Biochemist: The target is bacterial methylglyoxal synthase: MNIALVAHDNCKKDLVRWAREHVNELKGHRLTCTGTTGRLIDAALRELLGDESPSTPVECLKSGPLGGDQQMGSRIAEGRIDALIFFWDPMLAQPHDVDVKALLRISNLYNIPTACNVATANCLVSSPAFLQEHPQSTYDFSEYTERSLS

The starting minibinder is: STLVEDVLEIRKEMMRYNIENGGHDYFALADEVREIADRFGVDYELLLDNNMDFVYDVGPSNFRSYEEFERWFDRQYDRIRDDVEFFVEWLQSQ

Predicted structure:
Amino acid sequence: MNIALVAHDNCKKDLVRWAREHVNELKGHRLTCTGTTGRLIDAALRELLGDESPSTPVECLKSGPLGGDQQMGSRIAEGRIDALIFFWDPMLAQPHDVDVKALLRISNLYNIPTACNVATANCLVSSPAFLQEHPQSTYDFSEYTERSLS
Amino acid sequence: STLVEDVLEIRKEMMRYNIENGGHDYFALADEVREIADRFGVDYELLLDNNMDFVYDVGPSNFRSYEEFERWFDRQYDRIRDDVEFFVEWLQSQ
């Protein structure tokens, strides 16, 4: 699977800690991140795994201000992301709330497993269903595009 | 001053600039960030990206004045400093 790991600045440490704690659940998967989160996670997991580290590094998209959320949304729409773990701070109103909502909307549209907090992320990676393919890979939008051609 | 202290200060200065100018300039003070990166021998783009993430995620428009932001920053200071220390420790190992 390809798992997206995204965090707002004040949640990056929590996400990196979570990734370290779940290295065994993560190590068989590709990881895609925005901003410096990916570099931090890659370094943390390689420290724990040593010689068992995957040959493929964590894929690092642009930071949010530079369009990383749009890059991630595109990956989800293309079926290239199988799960999203996105830690964000609900106590701050943010000018880019539209970008946050857009990422969550597209994840819901394609029915990918999504966790926005540590408790849900724990449930997600502990579930036998986490390793199973989800129906979102069979989502067919031709009904929309065929109707929109008029 | 330490790199941690310089990052904390430049975060506040970037927020002040954007709050006072009604701003969306997430590259504000980039020359000052480059000077910090050069002085401590760390990667400029990584440092800039981290500071931009802070300003973008906190959101200058959430504050009516710099004083309002500064009060918020002070209440969150231990957490913000801890996040900066975590990042700086990694950055200096690169």

Structural biologist: All structures and binding effects here are computed, with nothing measured experimentally.

Biochemist: What does D53E+F54W do to the binder?

Structural biologist: Predicted affinity increases, and this becomes the working design. E53 keeps the salt bridge to target K12, and its longer side chain hydrogen bonds to T36 and rests against S63, despite lying near negatively charged D9. W54 packs against target D9, which phenylalanine only grazes. Either mutation could account for the gain.

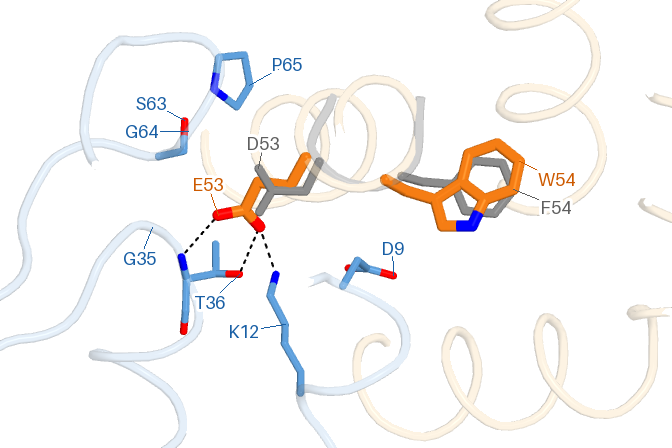
D53E+F54W near target D9, K12, T36 and S63, with old side chains gray, new ones orange and target residues blue. In every panel, a dashed line is a polar contact in that particular model; the text goes by what most predictions agree on, which may be fewer bonds.

Biochemist: How does D57S fare on that background?

Structural biologist: The predicted effect is negative. Serine still touches target H8 but loses the hydrogen bond to the D9 backbone, and binder F86 slips off target L40. Both losses may contribute, and D57 stays.

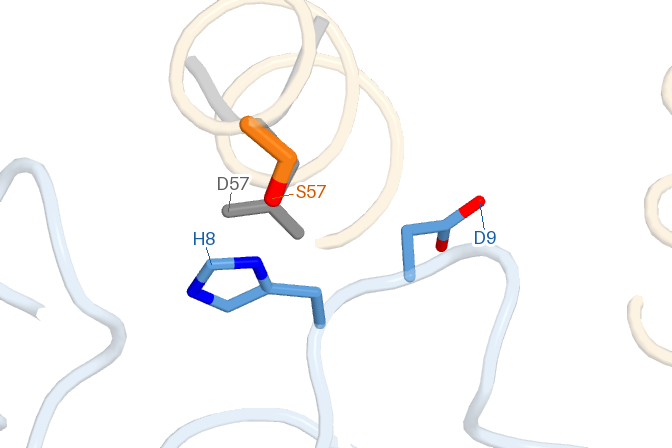
D57S beside target H8 and D9.

Biochemist: What about L46Q+E53D?

Structural biologist: Predicted affinity decreases sharply. Binder position 46 makes little contact either way. D53 retains the salt bridge to target K12 but lets go of T36 and S63, so the shorter acid is the likelier cause, though this candidate doesn't isolate it.

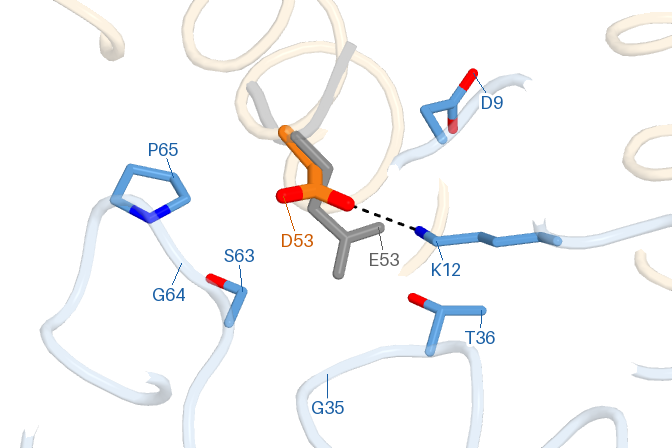
E53D with target K12, T36 and S63.

Biochemist: And Y56I?

Structural biologist: The predicted effect is strongly negative. Tyrosine lies against target G64, P65 and D99 and hydrogen bonds to D99. With isoleucine, no reliable bound arrangement emerges. A branched aliphatic side chain probably cannot replace the flat ring and its hydroxyl.

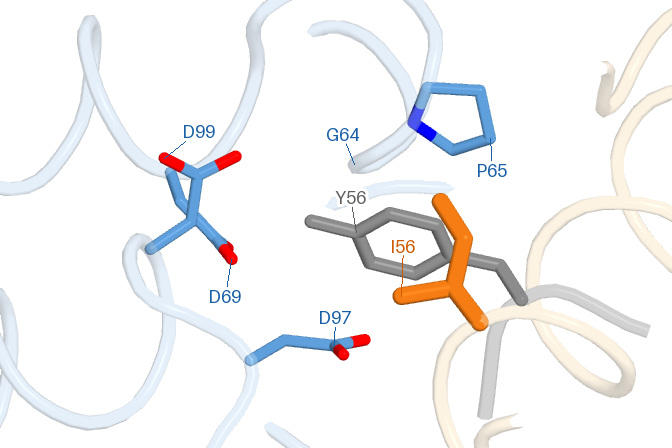
Y56I near target G64, P65 and D99.

Biochemist: What happens with N50Q+W54R?

Structural biologist: There is a large decrease in predicted affinity. In the working design, N50 hydrogen bonds to target D9 and W54 leans on the same residue. This candidate cannot be placed with confidence, so its contacts can't tell us which mutation matters.

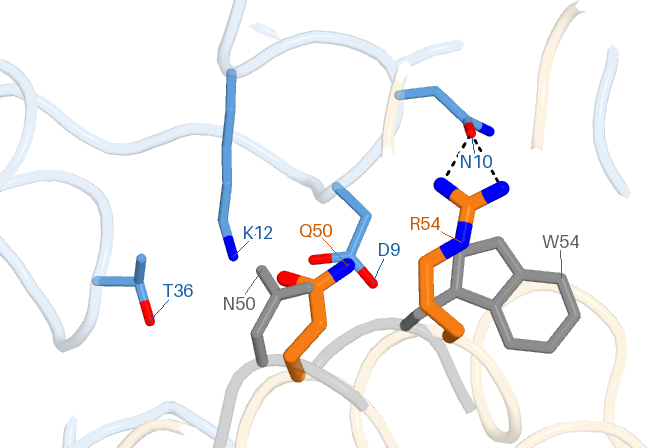
N50Q+W54R around target D9, N10, K12 and T36.

Biochemist: What does E53R do?

Structural biologist: Its predicted effect is strongly negative, and the binding geometry becomes uncertain. Glutamate pairs with target K12 and accepts hydrogen bonds from T36. Arginine, a bulky, positively charged donor, presumably suits neither role.

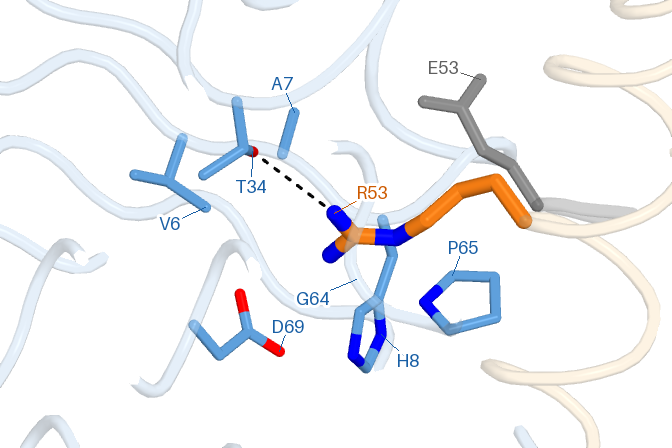
E53R among target H8, T34, G64, P65 and D69.

Biochemist: How about F86Y?

Structural biologist: Predicted affinity decreases. The ring still meets target K13 and V16 but loses L40, and binder N50 loses its hydrogen bond to target D9. The added hydroxyl may fit poorly in this largely nonpolar patch.

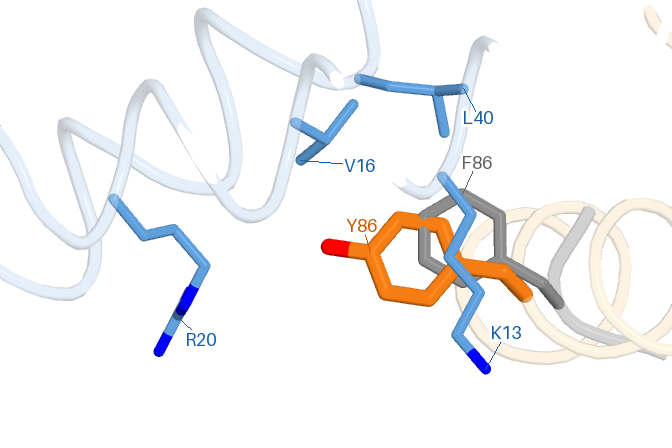
F86Y beside target K13, V16, R20 and L40.

Biochemist: And the candidate with D49E+W90F?

Structural biologist: The predicted effect is positive, so both join the working design. E49 trades a hydrogen bond to target S63 for packing across G35, T36 and S63. F90 keeps tryptophan's contacts with target R39 and L40 and adds A43. Binder E53 also settles against target G35 and T36. The longer acid and smaller ring may fit more snugly, but their contributions can't be separated.

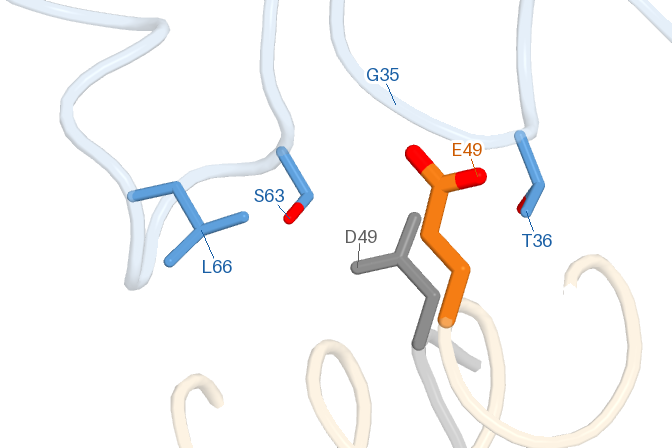
D49E with target G35, T36, S63 and L66.

Biochemist: What comes of Y26L?

Structural biologist: Predicted affinity is essentially unchanged. Either side chain in this binder loop touches target P65, suggesting that leucine's nonpolar surface suffices. Contacts elsewhere shift without net benefit, and Y26 stays.

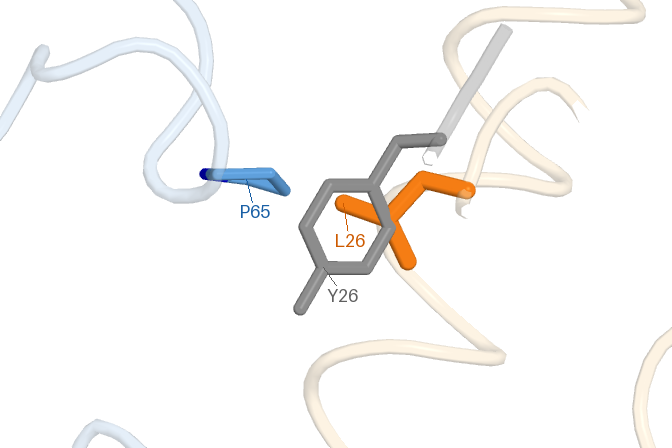
Y26L next to target P65.

Biochemist: What about E53D+F86E?

Structural biologist: Predicted affinity decreases steeply. Here D53 keeps its bonds to target K12 and T36 and adds one to S63, but loses glutamate's packing. E86 forms a salt bridge with target K13 in place of the ring's contacts with K13, V16 and L40. The new polar interactions apparently cannot repay the lost packing.

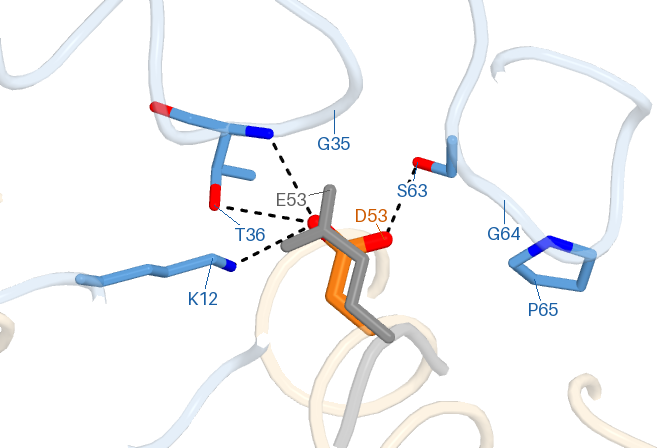
E53D near target K12, G35, T36 and S63.

Biochemist: How does E53I+F90N compare?

Structural biologist: It has a large negative predicted effect, with no dependable placement on the target. Isoleucine cannot reproduce glutamate's polar bonds to target K12 and T36, and asparagine lacks the ring that covers R39, L40 and A43. Either loss could be responsible.

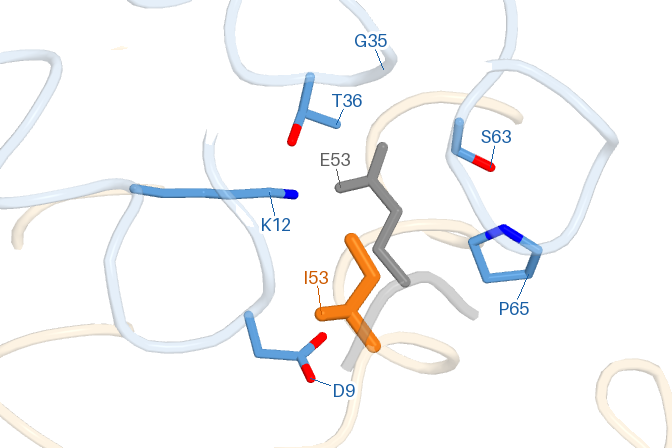
E53I beside target K12, G35, T36 and S63.

Biochemist: And R16K+Y17H?

Structural biologist: The predicted effect is neutral, and neither is kept. Both positions lie in the binder's first helix and make no lasting target contact before or after, which probably explains it.

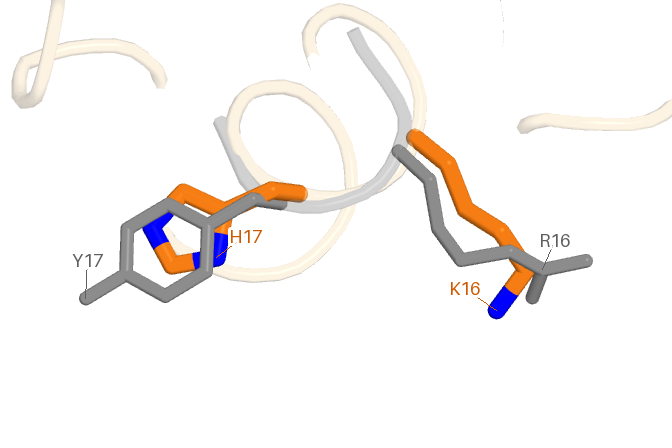
R16K+Y17H, with no target residue close enough to draw.

Biochemist: What does E53N+F86Y give?

Structural biologist: A large decrease in predicted affinity. Uncharged N53 hydrogen bonds to target S63 but gives up K12 and T36, while Y86 again misses target L40. F86Y alone costs less on the earlier background, suggesting that losing glutamate adds to the penalty.

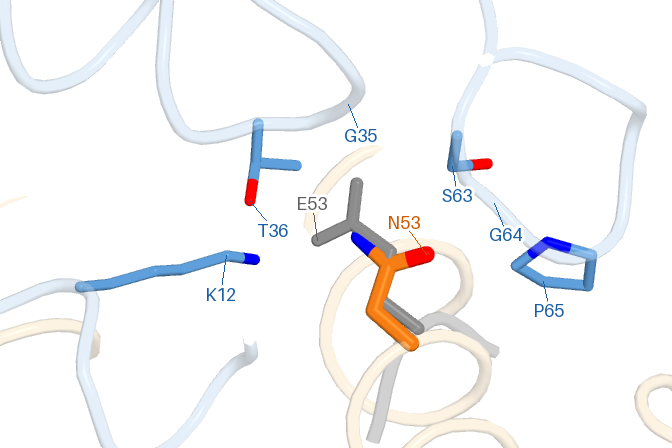
E53N with target K12, T36 and S63.

Biochemist: What about E53R on the current working design?

Structural biologist: The predicted effect is again strongly negative. Arginine only brushes target residues such as H8, D9 and K12, replacing none of glutamate's bonds. Nearby D9 might seem to invite a positive charge, but no salt bridge forms.

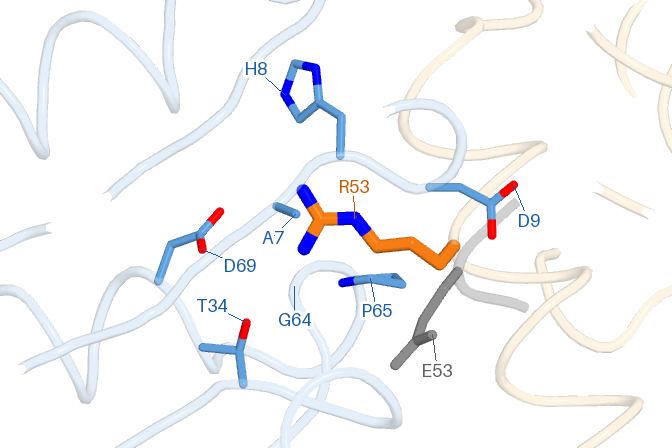
E53R near target H8, D9, T34 and D69.

Biochemist: And E53S+D57S?

Structural biologist: Predicted affinity decreases greatly. S53 scarcely reaches target K12 and loses T36. This time S57 hydrogen bonds to both the backbone and side chain of target D9, which apparently cannot compensate. Binder N50 also loses its bond to D9.

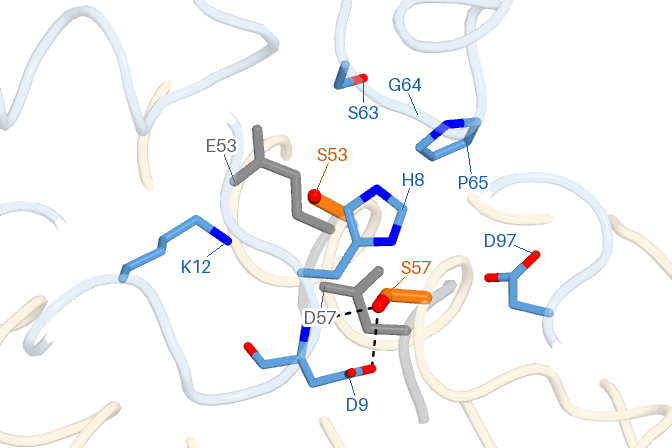
E53S+D57S among target H8, D9, K12 and S63.

Biochemist: How does D83S fare?

Structural biologist: Predicted affinity increases, and the mutation enters the working design. D83, in the binder's fourth helix, puts a negative charge close to target D9. Serine instead hydrogen bonds to D9's backbone and side chain and touches N10. Exchanging repulsion for hydrogen bonds plausibly explains the gain, even though binder Y56 loses its bonds to target H96 and D99.

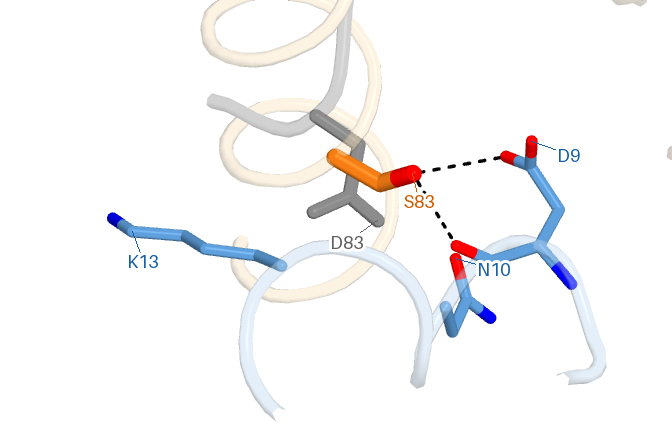
D83S beside target D9, N10 and K13.

Biochemist: Which candidate comes out best overall?

Structural biologist: The one carrying D49E+D53E+F54W+D83S+W90F. Its predicted affinity is far above that of the start, and its interface is modelled with confidence. Its sequence is: STLVEDVLEIRKEMMRYNIENGGHDYFALADEVREIADRFGVDYELLLENNMEWVYDVGPSNFRSYEEFERWFDRQYDRIRDSVEFFVEFLQSQ

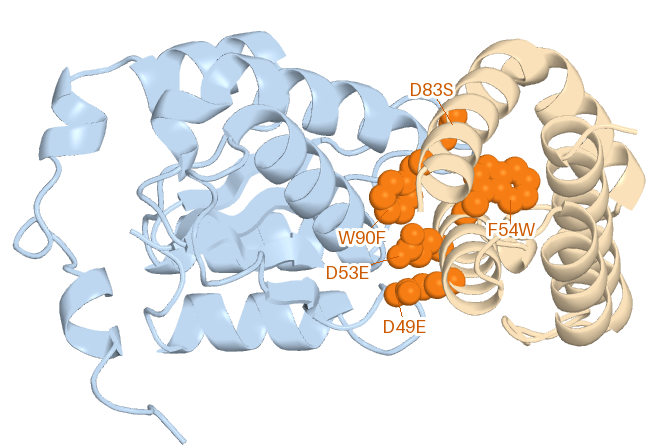
The final complex, with the target pale blue, the binder pale orange and side chains that differ from the start as orange spheres.

Biochemist: So what does this target want from a binder?

Structural biologist: The predictions favor a polar center flanked by aromatic rings, mostly on the binder's third and fourth helices. Position 53 is best served by glutamate, with the charge to pair with target K12 and the length to fit against G35, T36 and S63. Around target D9, they favor aspartate at binder position 57 to bond with the backbone, and a small, neutral hydrogen bonder at 83.

On the flanks, they favor binder Y56 against target G64 and P65, and binder F86 against target K13, V16 and L40. The binder's E49, N50, W54 and F90 also belong to the preferred interface, though the evidence for each comes from paired mutations.

The predictions argue against shorter, neutral or positive side chains at binder position 53, isoleucine at 56, serine at 57, an acid at 83 and added polarity at 86.